User: The target is a pyridoxamine 5'-phosphate oxidase family protein from Fundidesulfovibrio: MMAYCPRTEAHMPIPDDMARLILTQGSGVLSTSADDVPHASLMSYAPEPDLTYIHMATPASTRKWANLGRNPRLALLVDDRCETREGTGPTSALTVGGTHVPVLDPQEKRRILDMLVARHPRLADFLSGEGMEVIRLKPSWMLHLSGPDRINFIDLQKK

The starting binder is a nanobody: EVQLQESGGGLVQAGGSLRLSCAASGSLSDYFYMGWYRQAPGKQREVVAVINGVGDGYYVDSVKGRFTISRDNAKNTVYLQMNSLKPEDTAVYYCNVRSADLKGTEEWGKGTLVTVSS

In silico complex, binder last:
């Protein structure tokens, strides 16, 4: 048994069941808001393997992008309703809340778009479109609902 | 539609500090990304720092810890505090704002020269 710790800073670890849901699903509902007006949209996403960020992309001429300029707070709801188990067993849903962190480095933007294409090949033409912006969600909390009564909340902002 | 005017550039020795200001001719409340960019001679314009609608600042690695972006909506002004300046910071610095409307309107200032001597 190899006993080493790859972490160099004290961070709240993400529970395995929450991490698995993020890493195995590919789409979710993005919530944004401005001026107390909420907006929801279905998004394809790509998480960093260590879950430090979850990436999405959208044209600049969209409501979600305008909202994020005024209010960087966003949430992504991910669930497993599309699993092929004949619809037996409880649906698991995870809300990831956090903020949009602008991607300033053009090389980093290209890397993120490549990650999105690799995970969602059908989006390659869309993601190459002019005016495409990258959404970079930095998680600050998660709320996991597994079955009707099990709720688990974590706050990733603890120091 | 606003007009932007930068000020505060000049000649400074390495290790010194400068504060850039960008005054807008009208309200900045409709602009979500406001920022500072720079262009050194013979190079492409690059982002330095941006600030979002709630006042969070974001920086490229080369200036992180040395530069601070801020905004004062009451004065319609964006600032860039530059500390521990290096010769590689020599450039023309431009202010930029982007509207939060669906058109994504973008406005640029005329630039202010910063020269950092060794």
């Amino acid at each position: 048994m190899m006993a080493y710790c790859p972490r160099t800073e004290a961070h709240m670890p993400i529970p395995d069941d929450m991490a698995r849901l993020i890493l195995t699903q590919g789409s979710g509902v993005l919530s944004t808001s401005a001026d107390d007006v909420p907006h929801a949209s279905l998004m394809s996403y790509a998480p960093e393997p260590d879950l430090t960020y979850i990436h999405m992309a959208t044209p600049a001429s969209t409501r979600k992008w305008a909202n994020l300029g005024r209010n960087p707070r966003l949430a992504l709801l991910v669930d497993d309703r599309c699993e092929t188990r004949e619809g037996t067993g409880p649906t698991s849903a995870l809300t990831v809340g956090g903020t949009h962190v602008p991607v300033l480095d053009p090389q980093e933007k290209r890397r993120i778009l490549d990650m999105l294409v690799a995970r969602h090949p059908r989006l390659a033409d869309f993601l190459s479109g002019e005016g495409m912006e990258v959404i970079r969600l930095k998680p600050s909390w998660m709320l996991h609902l597994s079955g009707p009564d099990r709720i688990n909340f974590i706050d990733l902002q603890k120091k | 539609e606003v007009q932007l005017q930068e000020s505060g550039g000049g000649l400074v020795q390495a290790g010194g500090s400068l504060r850039l200001s960008c005054a807008a001719s009208g309200s900045l409340s409709d602009y979500f990304y406001m920022g500072w960019y720079r262009q050194a001679p013979g190079k492409q314009r690059e982002v330095v720092a941006v600030i979002n609608g709630v006042g969070d600042g974001y920086y490229v690695d080369s200036v992180k810890g040395r530069f601070t972006i801020s905004r004062d909506n009451a004065k319609n002004t964006v600032y860039l505090q530059m500390n521990s300046l290096k010769p590689e910071d020599t450039a023309v610095y431009y202010c930029n704002v982007r509207s939060a409307d669906l058109k994504g309107t973008e406005e640029w200032g005329k630039g202010t020269l910063v020269t950092v001597s060794s």

Where do they meet?

Model: The target site includes helical R63, W65, A66, G69 and R70, strand residues H100 and E133, and loop residues such as A60, S61, P72, V101, P102 and L104. Numbering is sequential along each chain, not by an antibody scheme. All structures and binding effects here are computed, not measured. Each candidate is compared with the reference, the best design so far.

User: Take the binder swaps D30→L + F32→M, in CDR1. Is predicted binding up, down or flat?

Model: Flat, so the reference stays. D30 forms a salt bridge with target R70, while leucine finds no steady partner. F32 rests against target G69 and R70, and methionine against W65 and G69.

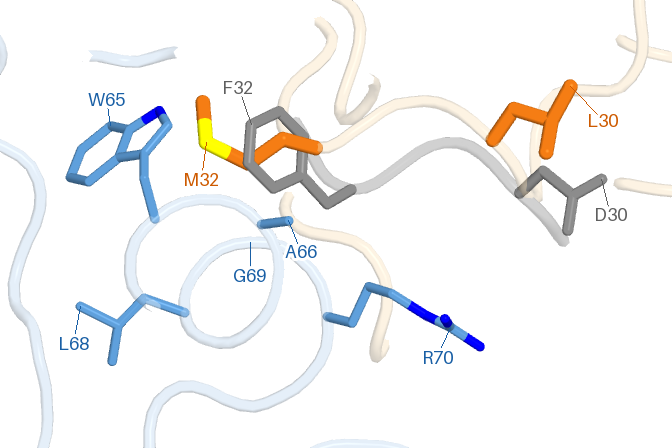
D30→L + F32→M near target W65, G69 and R70, with old side chains gray, new ones orange and target residues blue. Here and below, any dashes link polar atoms that lie close in one sampled model; the text counts only contacts that most of the models share.

User: Does D30→S alone weaken the modelled interaction?

Model: No, it is essentially unaffected, and D30 stays. Serine also gives up the bridge to target R70, which suggests that this charge pair contributes little.

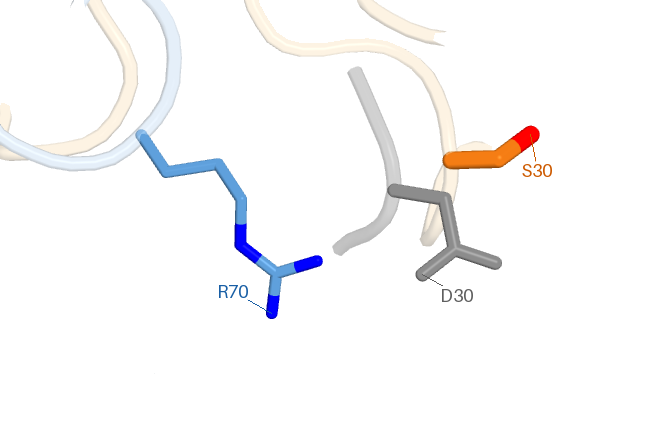
D30→S beside target R70.

User: Does N52→F, in CDR2, weaken predicted binding?

Model: Yes, it does. N52 only grazes target G69 and P72. With phenylalanine the binder has no reliable placement, so the new contacts are unknown, though a ring may fit poorly here.

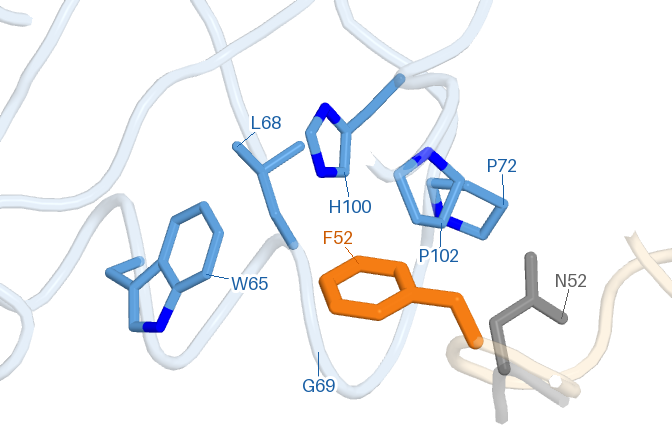
N52→F near target G69, P72 and P102.

User: Is F32→L + V50→Y expected to weaken or strengthen the association?

Model: Weaken it. F32 lies against target G69 and R70, and V50 in CDR2 against target P102 and L104. Tyrosine might crowd that nonpolar patch, but the variant's pose is uncertain and neither swap is isolated.

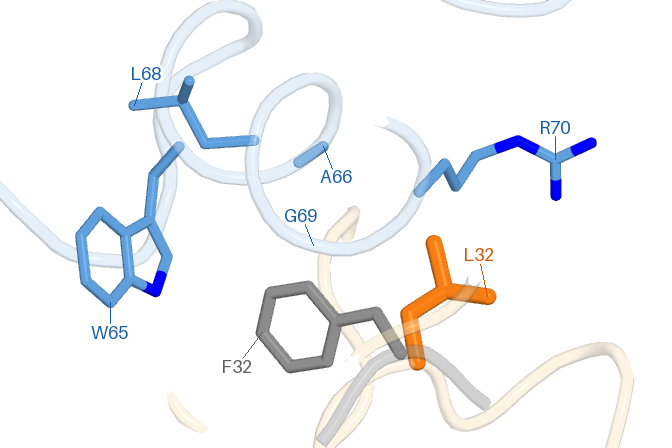
F32→L near target W65, G69 and R70.

User: Summarise the predicted consequence of F32→V + L102→G.

Model: Enhanced binding, making this the reference. Valine keeps phenylalanine's contacts with target G69 and R70. In CDR3, the binder's L102 brushes target S61, T62, R63 and A66, whereas glycine brushes A60 and S61. Less bulk may let the loops settle against the helix, but either swap could be responsible.

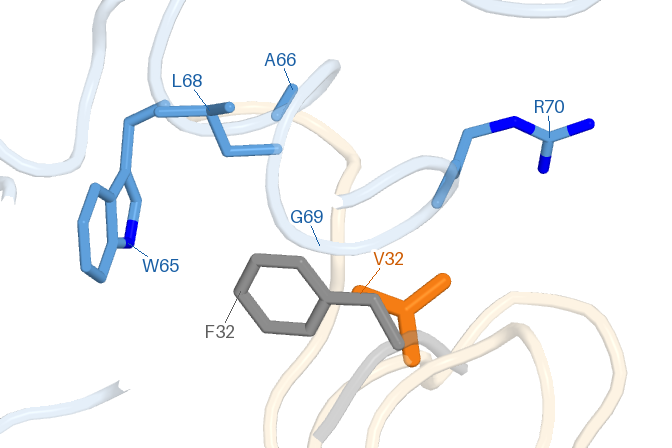
F32→V near target A66, G69 and R70.

User: Up, down or flat in the model after Y58→M + A100→I?

Model: Far down. In the reference, Y58 of CDR2 lies on target V101 and P102, and A100 of CDR3 meets target R70. The variant cannot be placed with confidence. Losing the ring or adding nonpolar bulk beside an arginine could each be costly.

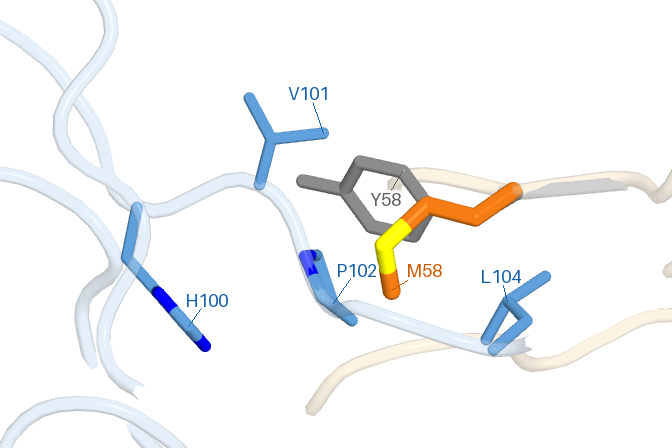
Y58→M near target V101 and P102, with the variant laid onto the earlier design's pose.

User: Does Y33→Q + M34→L, in CDR1, loosen the predicted interaction?

Model: No, it tightens, and both swaps join the reference. Y33 presses on target W65 and G69, while glutamine only skims W65. Neither residue at 34 has a steady target contact. The contacts don't explain this gain.

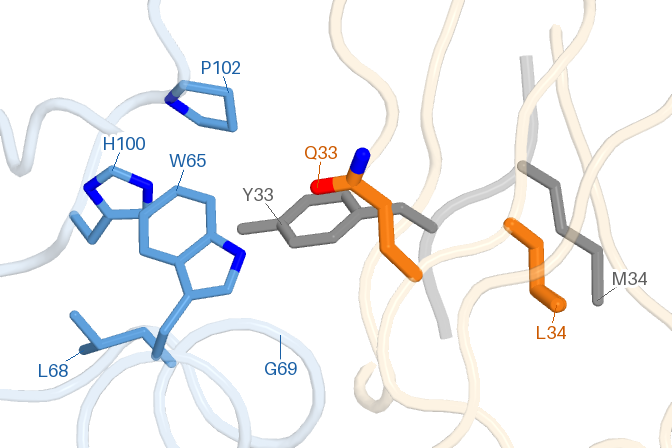
Y33→Q + M34→L near target W65 and G69.

User: Does V32→I + G102→L weaken computed binding?

Model: Yes, it does. Isoleucine meets the same target residues as valine: A66, G69 and R70. Leucine leans on target T62, where glycine just brushes S61 and T62. Both swaps add bulk, and the firmer contact brings no net benefit.

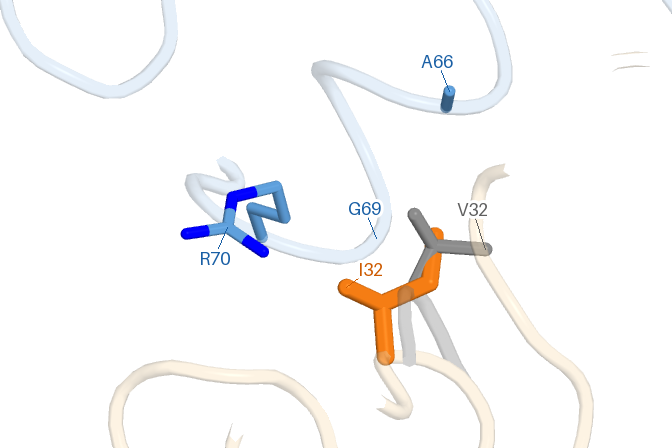
V32→I beside target A66, G69 and R70.

User: Does A100→D weaken or strengthen the modelled association?

Model: It strengthens it greatly, and this becomes the reference. Alanine hardly reaches target R70, but aspartate forms salt bridges with both R63 and R70. A negative charge between two arginines on the same helix face is the likely reason.

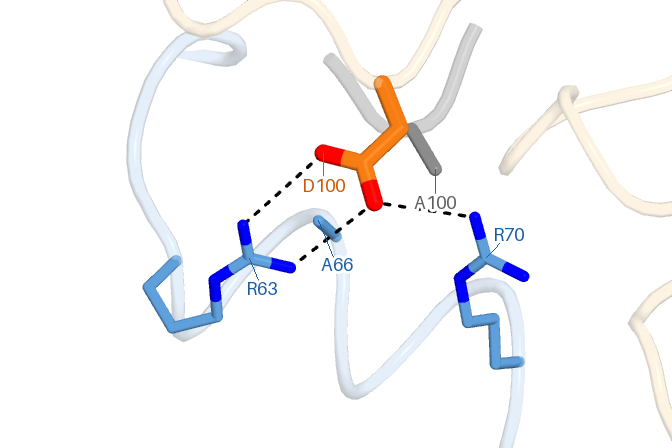
A100→D beside target R63, A66 and R70.

User: What is the expected consequence of V32→I + G53→S?

Model: Sharply reduced binding. V32 sits against target A66 and R70, and G53 in CDR2 makes a backbone-to-backbone hydrogen bond with target G69. No trustworthy pose emerges for the variant. That close approach may need glycine's flexibility or lack of a side chain, though isoleucine could share the blame.

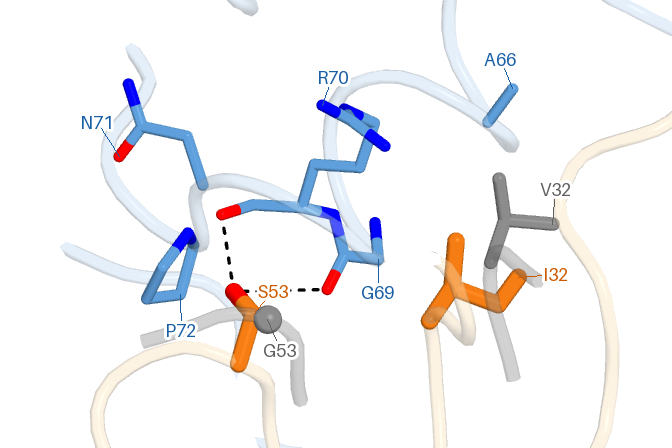
V32→I + G53→S near target A66, G69, R70 and P72.

User: Is predicted binding up, down or flat after R98→M, in CDR3?

Model: Down. R98 touches target A60 and forms a salt bridge with target E133. Methionine keeps the A60 contact but has no charge, so the lost bridge probably accounts for the drop.

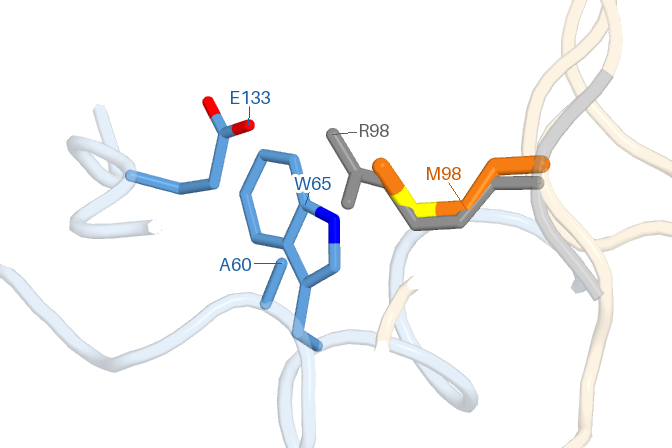
R98→M near target A60, W65 and E133.

User: Does Y58→F + G102→F weaken the computed interaction?

Model: Yes, severely. F58 covers target V101 and P102 as tyrosine does, only without the hydroxyl. The binder's F102 grazes target S61 and R63, where glycine grazes just S61. Such similar contacts leave the size of the loss unexplained.

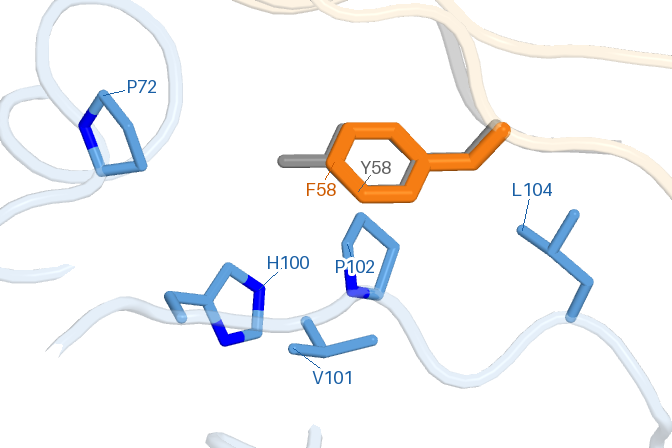
Y58→F near target V101, P102 and L104.

User: Is V32→Y + Y58→R predicted to weaken binding?

Model: Yes, by a wide margin, and the binder's position becomes uncertain. A large ring replaces the valine against target A66 and R70, and a charged chain replaces the ring on nonpolar target V101 and P102. Either could be a mismatch.

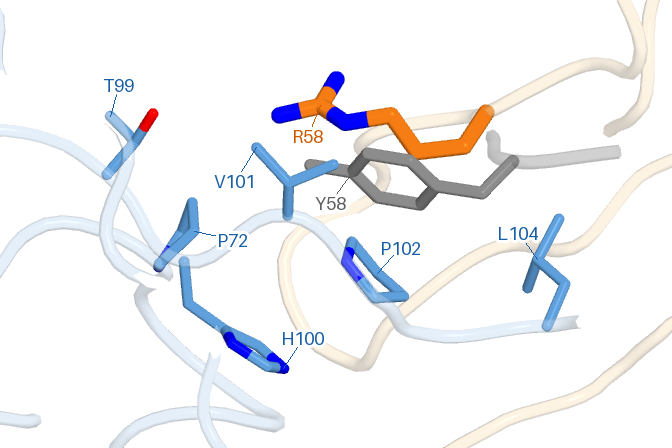
Y58→R near target V101, P102 and L104.

User: Does N52→V weaken or strengthen the predicted association?

Model: It weakens it greatly. N52 now rests on target P72, and the valine variant has no dependable pose. Valine is close to asparagine in size, so bulk alone cannot explain both this and N52→F. The polar amide may help shape the loop.

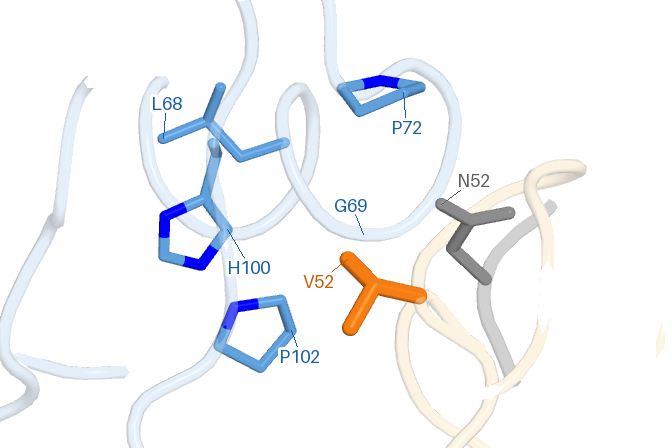
N52→V near target G69 and P72, with the variant laid onto the earlier design's pose.

User: Summarise the modelled effect of G102→F alone.

Model: Reduced binding. Both residues merely skim target S61, so contacts offer no explanation, though CDR3 may benefit from glycine's flexibility. The loss is smaller than with Y58→F included, hinting that the tyrosine hydroxyl matters too.

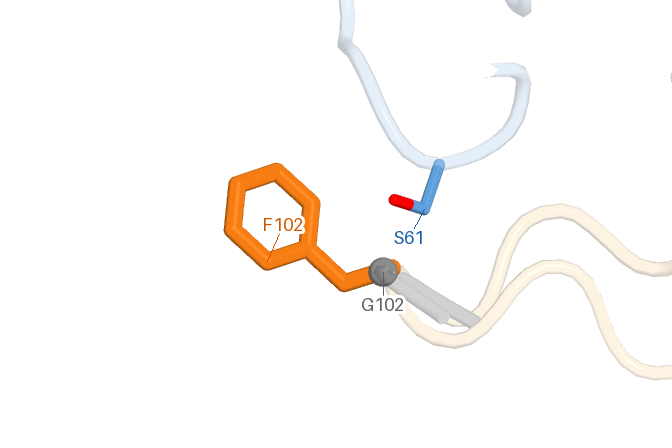
G102→F beside target S61.

User: Up, down or flat in the prediction after N52→Y + G53→W?

Model: Far down, with no convincing placement. Two large rings replace the asparagine on target P72 and the glycine bonded to target G69. They plausibly obstruct the backbone approach, but their effects cannot be separated.

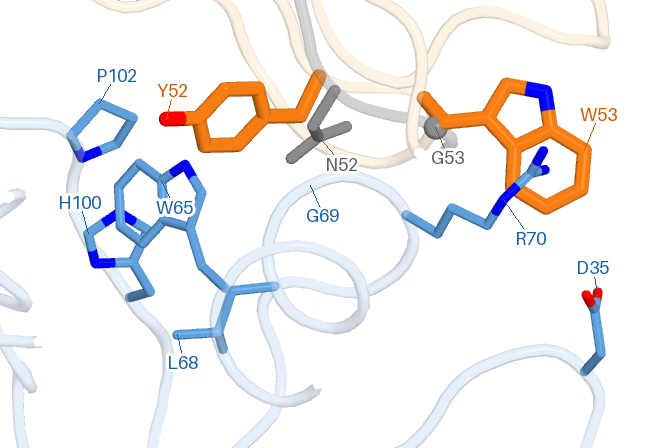
N52→Y + G53→W near target W65, G69 and R70.

User: Which design is best overall, and what does this target want?

Model: The best carries F32→V + Y33→Q + M34→L + A100→D + L102→G. Its modelled interface is confident, and its predicted binding is far better than at the start: EVQLQESGGGLVQAGGSLRLSCAASGSLSDYVQLGWYRQAPGKQREVVAVINGVGDGYYVDSVKGRFTISRDNAKNTVYLQMNSLKPEDTAVYYCNVRSDDGKGTEEWGKGTLVTVSS

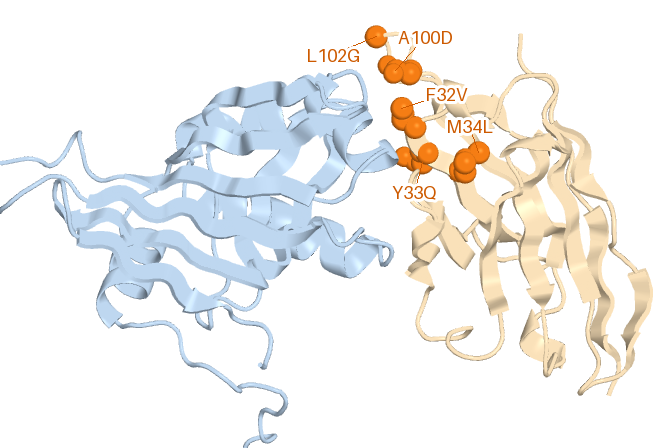
The final complex, with the target pale blue, the binder pale orange and side chains that differ from the start as orange spheres.

The predictions favor two charged anchors in CDR3: an aspartate at binder position 100 for target R63 and R70, and an arginine at 98 for target E133. The charge at binder position 30 appears dispensable.

In CDR2 they favor keeping N52 against target P72, G53 for the backbone bond to target G69, and Y58 over target V101 and P102. The binder's valines at 47, 50 and 60 cover the nonpolar patch around target L104, and V54 also meets P72, though none is tested alone.

Near the helix they favor a compact V32 and a glycine at binder position 102, along with the Q33 and L34 pair. They argue against nonpolar replacements at binder positions 52 and 98, bulk at 102 and, on evidence from paired swaps only, any side chain at 53 or loss of the tyrosine at 58.